# Fitting an antibody to a regulatory protein

The surface this antibody covers is a patch of helices and loops, where hydrophobic side chains lie among charged and polar ones. It belongs to a regulatory protein, possibly represented here by a single domain.

Target: MELKVKEVIKAKGFTMQQVADMLGITRDTLTRNINGNPTIETLEKIAKALGTSVSDLLDEEKPELEDKNTITCPVCHTKFKMER

Starting antibody Fv: VH: EVQLVESGGGLVQPGGSLRLSCAASGFTFSDSTMHWVRQAPGKGLEWVAYIMIQYSVPYYADSVKGRFTISADTSKNTAYLQMNSLRAEDTAVYYCARDPLYSSYRNNALDYWGQGTLVTVSS VL: DIQMTQSPSSLSASVGDRVTITCRASQSTDNGVAWYQQKPGKAPKLLIYSDSRLQSGVPSRFSGSRSGTDFTLTISSLQPEDFATYYCQQMDDDARVTFGQGTKVEIK

This is the structural model for those sequences.
Amino acid sequence: MELKVKEVIKAKGFTMQQVADMLGITRDTLTRNINGNPTIETLEKIAKALGTSVSDLLDEEKPELEDKNTITCPVCHTKFKMER
Amino acid sequence: EVQLVESGGGLVQPGGSLRLSCAASGFTFSDSTMHWVRQAPGKGLEWVAYIMIQYSVPYYADSVKGRFTISADTSKNTAYLQMNSLRAEDTAVYYCARDPLYSSYRNNALDYWGQGTLVTVSS
Amino acid sequence: DIQMTQSPSSLSASVGDRVTITCRASQSTDNGVAWYQQKPGKAPKLLIYSDSRLQSGVPSRFSGSRSGTDFTLTISSLQPEDFATYYCQQMDDDARVTFGQGTKVEIK
């Protein structure tokens, strides 16, 4: 299980400095947490500040919202864009 | 409809104080970052300050740090800029502008602007 | 401390011309660039955010792109209402905002 906290921060349009300030810590402390072995409690604080879930900080395939007009075929795993 | 209405500008002597207000409507105020951006006569845009309202986290340009204070009152949907120790170079039209938070991303861009309020610092 | 240097500082163009305005950031950053249009006596209006995303209600003749620290606003076919001053804007790694100095687009 890999951390992608910095990628999620960037995808949400925040800087590392902004997130550190929301958490009441230094940017260096945030960097150490992200690059090290943060506790689940630390990840929960970061997720709350970002308005997201801890699973989004751990899941490489969902750093962004999916297009609402796409569906996935359960058999062939092909994504479709529905035309409206 | 998103609206931002600045008020509180006027003529003030050097060393004086002034408080600007930005009354907001048409959106969830606490989910926004509110900015003050100024423009001296005939000059370009200069960012002054912003506040991440939900977190009460402010940021300032170096030119105003220690003299200006940005704040927000969520009960009134209003942002404020308290300007102290005013100098002639603070003369400008002051705009408030919104940087909204979206559920999927934030763009660090000012999508709605007020019409501005003029501050003149002169003897 | 990021500086945003726009070029040119002014240009003259005719209706129908393709216009290109460049901003160069003094430092590499992952933050997106926004572009604004301002007409005399009016507040700025957002055109482009996140380098290349078109703001709602903005004509598709406006486009933006990034190449490294160079950011470009393009107007594919200049219209009479496009004569204005254009600004780029970015946030630096210290969460401070910087505007470019502006580019005035004038009628030829």

All structures and binding outcomes here are computed, not measured. Numbering is sequential along each chain, and antibody residues are labelled heavy or light. Each trial is compared with the baseline, the best design so far.

## Around target Q18 and D21

Q: Heavy Y50 hydrogen-bonds to target Q18, while heavy Y105 grazes target A11. What happens with heavy Y50->L and Y105->M?

A: The pair is predicted to impair binding. Neither new residue holds a steady contact, and a hydrogen bond to the target A49 backbone passes from heavy Y55 to heavy Y102. Leucine's side chain cannot bond to target Q18, a likely cost.

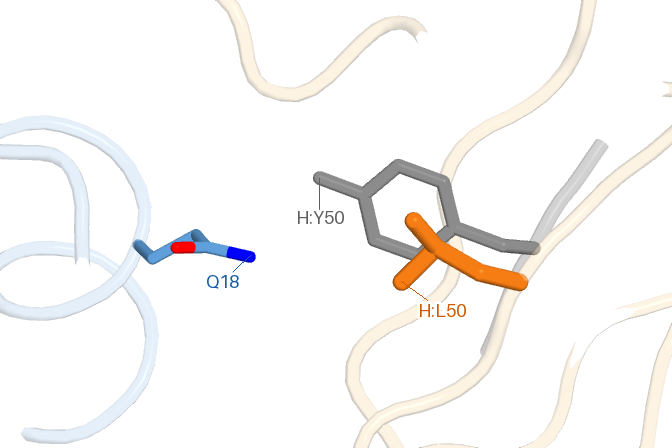
Heavy Y50->L beside target Q18, with the old side chain gray, the new one orange and target residues blue. Dashes in these pictures mark polar contacts in a single prediction; only those that persist from model to model count as bonds in the text.

Q: Heavy Y59 rests on target Q18 and hydrogen-bonds to target D21; light N31 brushes target T15. How do heavy Y59->T and light N31->S fare?

A: Predicted binding diminishes sharply, and no reliable pose emerges. Threonine may be too short to bridge the two target residues.

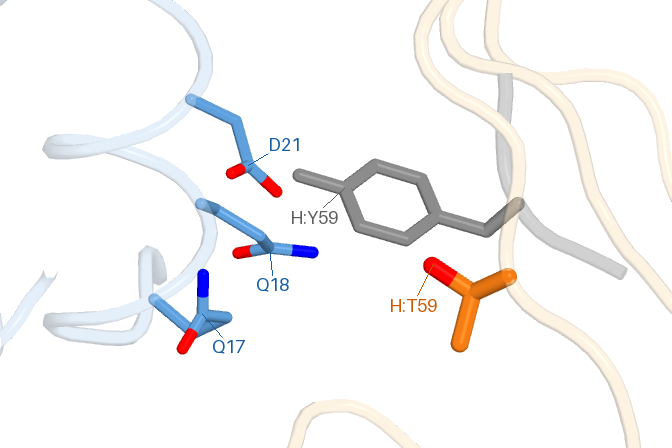
Heavy Y59->T with target Q17, Q18 and D21.

Q: Suppose that tyrosine loses only the hydroxyl facing target D21. What follows from heavy Y59->F, with heavy Y105->I near target A11?

A: This is predicted to diminish binding. The ring stays on target Q18, but the bond to target D21 disappears, plausibly explaining the loss. Heavy I105 meets target K12 and heavy S104 meets target G51, while heavy L101 leaves target F14.

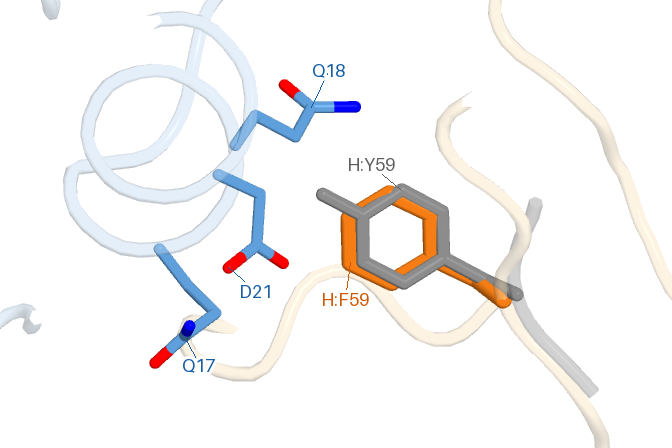
Heavy Y59->F with target Q17, Q18 and D21.

Q: Heavy Y50 bonds to target Q18, light N31 skims target T15, and the light D93 backbone bonds to target R27. What about heavy Y50->D with light N31->R and D93->Y?

A: Together they are predicted to impair binding severely. Without a trustworthy pose, contacts cannot tell us why.

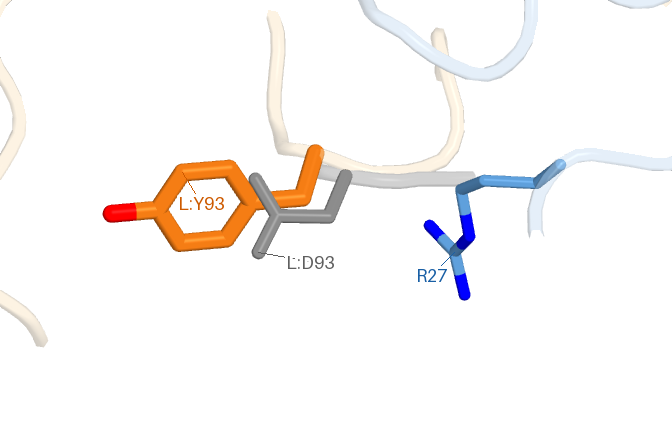
Light D93->Y beside target R27.

## The patch at target F14, M22 and A49

Q: Heavy Y55 lies against target M22 and bonds to the target A49 backbone; heavy L101 touches target F14. What do heavy Y55->F and L101->Q do?

A: They are predicted to improve binding, and both enter the baseline. Heavy F55 packs against target M22 and A49, and heavy Q101 still touches target F14. Heavy Y102 takes over the backbone bond and settles on target L50 and G51. Removing one hydroxyl may make room for a better-placed tyrosine, though neither mutation is tested alone.

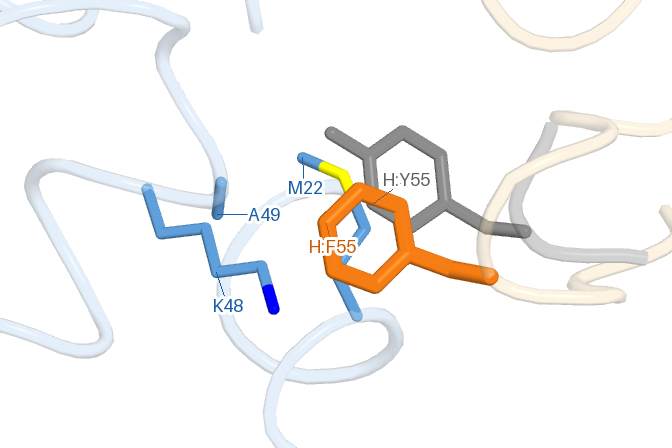
Heavy Y55->F with target M22, K48 and A49.

Q: Heavy F55 now covers target M22 and A49, and heavy Y50 still bonds to target Q18. What if both shrink, through heavy Y50->A and F55->L?

A: A large loss of binding is predicted, with no dependable pose. Removing two rings probably strips away both packing and a polar anchor.

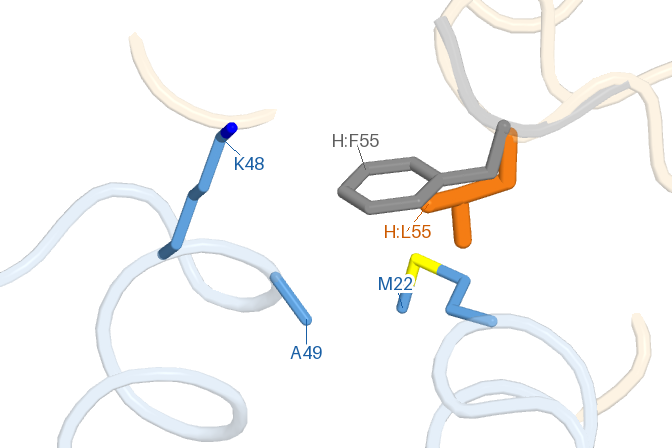
Heavy F55->L, overlaid on the earlier pose, with target M22, K48 and A49.

Q: And larger side chains? Take heavy F55->W on that same patch, with heavy V57->R, where valine touches target D21 and M22.

A: These are predicted to diminish binding greatly. Tryptophan keeps only target M22, while arginine contacts target D21 and bonds to its backbone. Heavy Y102 loses its hold on target F14, A49 and L50, perhaps crowded out.

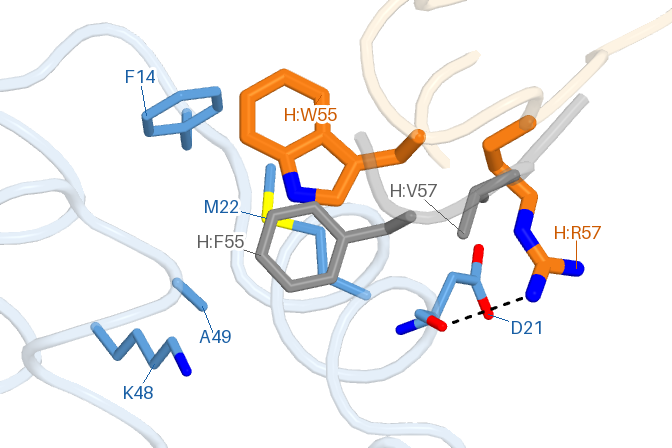
Heavy F55->W and V57->R with target F14, D21, M22, K48 and A49.

Q: Heavy F55->Y returns a hydroxyl near target A49, and light D93->L changes a residue whose backbone bonds to target R27. Which way does binding move?

A: The mutations are predicted to impair it. Leucine preserves the bond to target R27. Heavy Y55 reclaims the target A49 backbone, and heavy Y102 lets go of target A49, L50 and G51. The two tyrosines appear to compete, and added contacts at target G13 and F14 do not compensate.

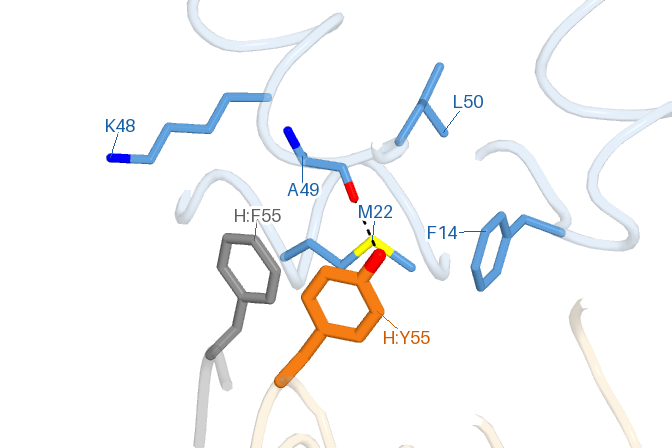
Heavy F55->Y with target F14, M22, K48, A49 and L50.

Q: Heavy V57 sits on target D21 and M22, while heavy S104 just reaches target A11 and K12. What comes of heavy V57->I and S104->I?

A: Binding is expected to diminish. Heavy I57 keeps both partners and heavy I104 presses on target A11, but the pose shifts. Heavy F55 and Y102 lose their packing and hydrogen bond, respectively, at target A49, and the latter leaves target F14. The extra bulk may unseat the loops.

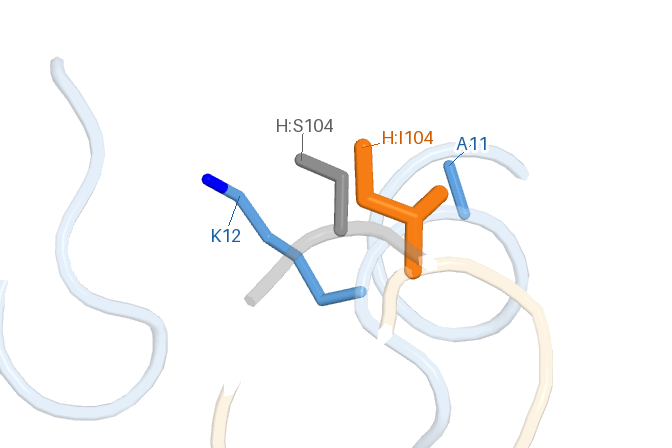
Heavy S104->I with target A11 and K12.

Q: Heavy Y102 contacts target F14, L50 and G51 and bonds to target A49; heavy S103 grazes target K12. How do heavy Y102->D and S103->I compare?

A: They are predicted to impair binding. Isoleucine packs against target K12, but aspartate finds no lasting partner. A short, charged side chain probably suits this largely nonpolar patch poorly.

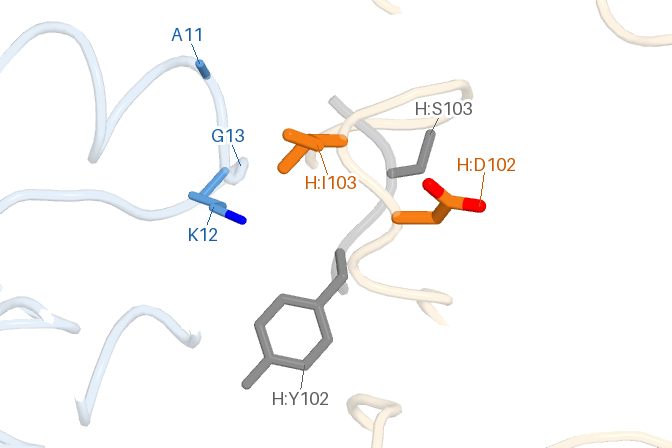
Heavy Y102->D and S103->I, the old binder overlaid on the new pose, with target A11, K12 and G13.

## Across the heavy and light loops

Q: Heavy F55 touches target M22 and A49, heavy Y59 spans target Q18 and D21, and light D94 forms a salt bridge with target R27. What results from heavy F55->H, heavy Y59->F and light D94->L?

A: The combination is predicted to impair binding greatly, and its pose is uncertain. Losing both a hydroxyl and a paired charge is a plausible cause.

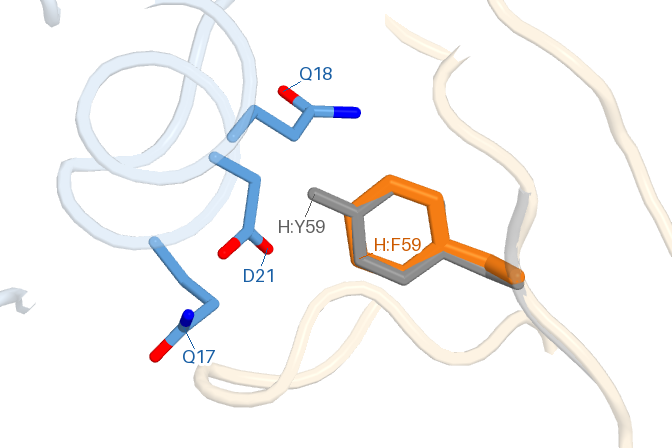
Heavy Y59->F, overlaid on the earlier pose, with target Q17, Q18 and D21.

Q: Heavy Q54 brushes target K48, heavy Y102 bonds to target A49, and light A95 rests on target Q18. What about heavy Q54->A, heavy Y102->F and light A95->M?

A: Predicted binding falls steeply, with no reliable placement. Phenylalanine lacks the bonding hydroxyl and methionine may crowd target Q18, but these effects cannot be separated.

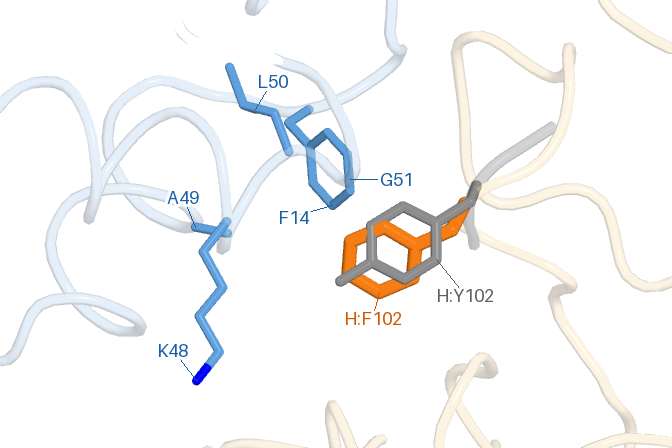
Heavy Y102->F, overlaid on the earlier pose, with target F14, K48, A49, L50 and G51.

Q: Heavy F55 and Y102 both meet target A49, one by packing and one by a hydrogen bond. What follows from heavy F55->L and Y102->F?

A: The pair is predicted to diminish binding drastically. No convincing pose remains, suggesting that the first residue's ring, the second's hydroxyl, or both matter.

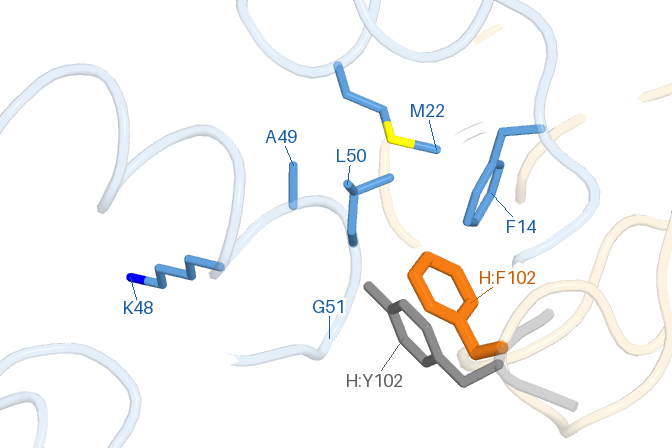
Heavy Y102->F with target F14, M22, K48, A49, L50 and G51.

Q: Heavy Y50 bonds to target Q18, heavy F55 covers target M22 and A49, and light D30 pairs with target K10. How do heavy Y50->L, heavy F55->T and light D30->I fare?

A: They are predicted to impair binding severely, leaving the pose unresolved. A hydrogen bond, ring packing and a salt bridge probably go at once.

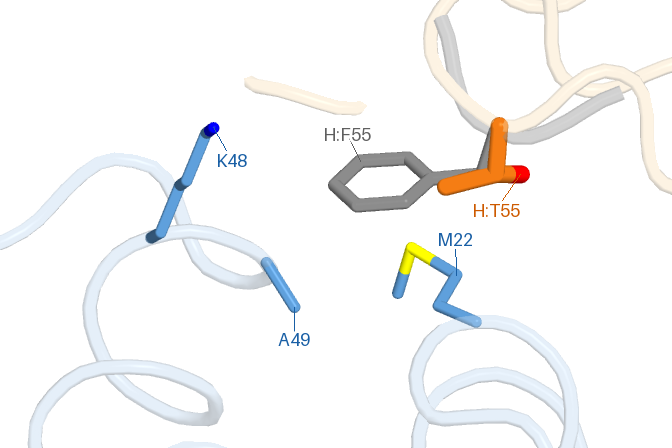
Heavy F55->T, overlaid on the earlier pose, with target M22, K48 and A49.

Q: Heavy Y59->W enlarges the ring on target Q18 and D21, while light D30->S removes the charge facing target K10. What is the effect?

A: Binding is predicted to diminish sharply, and the antibody cannot be placed with confidence. Tryptophan may fail to reproduce tyrosine's hydrogen bond, and serine cannot form the salt bridge.

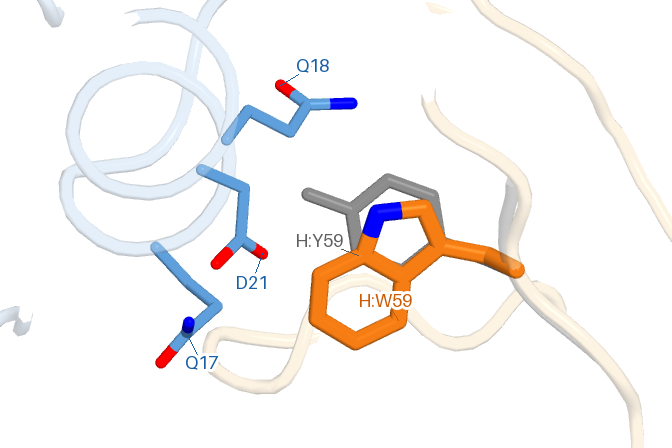
Heavy Y59->W, overlaid on the earlier pose, with target Q17, Q18 and D21.

## The target loop from G13 to T15

Q: Heavy N107 skims target G13, and light D92 skims target T15. What do heavy N107->S and light D92->N change?

A: Predicted binding is about the same, so the baseline stands. Serine makes no steady contact, and asparagine still only brushes target T15. Both positions seem peripheral.

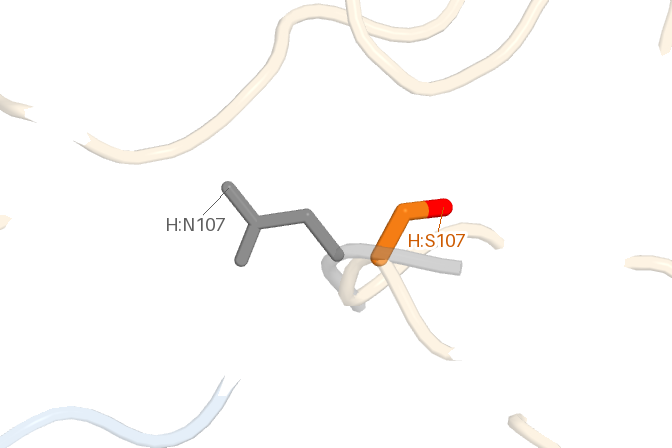
Heavy N107->S, the old binder overlaid on the new pose, with no target residue near enough to draw.

Q: Only glancing contacts link heavy Q54 to target K48, light N31 to target T15, and light M91 to target T15 and Q18. What happens with heavy Q54->L, light N31->F and light M91->L?

A: The trio is predicted to boost binding and joins the baseline. Light F31 lies across target G13, F14 and T15, light L91 packs against target T15, and heavy L54 has no steady partner. Heavy M52, F55 and R106 gain contacts with target F14, K48 and G13, respectively, while light D93 loses its bond to target R27. Fuller coverage of the loop probably helps, although no mutation is isolated.

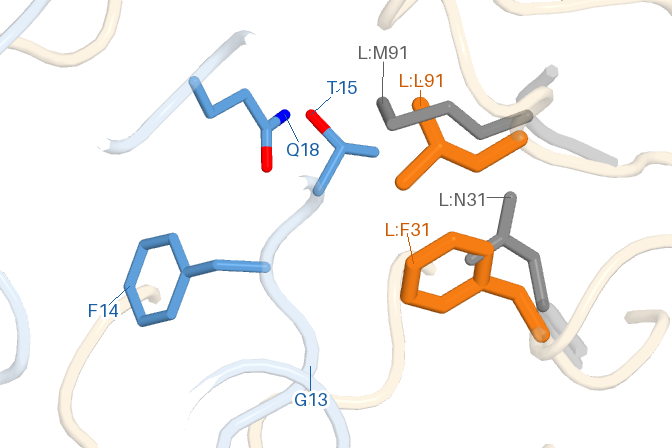
Light N31->F and M91->L with target G13, F14, T15 and Q18.

## The whole interface

The best design carries heavy Q54->L, Y55->F and L101->Q, plus light N31->F and M91->L. Together these are predicted to improve binding greatly over the start, with a confidently modelled interface.

Final design: VH: EVQLVESGGGLVQPGGSLRLSCAASGFTFSDSTMHWVRQAPGKGLEWVAYIMILFSVPYYADSVKGRFTISADTSKNTAYLQMNSLRAEDTAVYYCARDPQYSSYRNNALDYWGQGTLVTVSS VL: DIQMTQSPSSLSASVGDRVTITCRASQSTDFGVAWYQQKPGKAPKLLIYSDSRLQSGVPSRFSGSRSGTDFTLTISSLQPEDFATYYCQQLDDDARVTFGQGTKVEIK

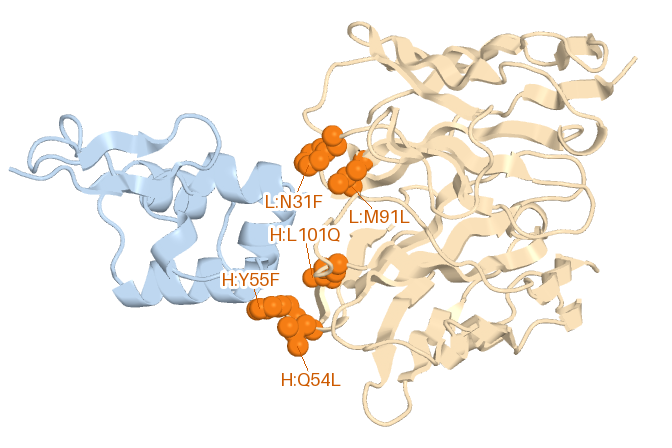
The final complex, target pale blue and binder pale orange, with side chains that differ from the start as orange spheres.

So what does this target want? The predictions favor tyrosines at heavy 50 and 59, hydrogen-bonding to target Q18 and D21. Around target M22, they favor hydrophobic heavy M52, F55 and V57, leaving the target A49 backbone to heavy Y102. The target G13 to T15 loop suits aromatic light F31 and aliphatic light L91, with heavy R106 and N108 bonding to its backbone. Acidic light D30 and D94 complement target K10 and R27.

The predictions disfavor replacing those three tyrosines, neutralizing the two salt bridges, adding bulk at heavy 57, or departing from phenylalanine at heavy 55. Because every trial combines mutations, these preferences for single positions remain inferences.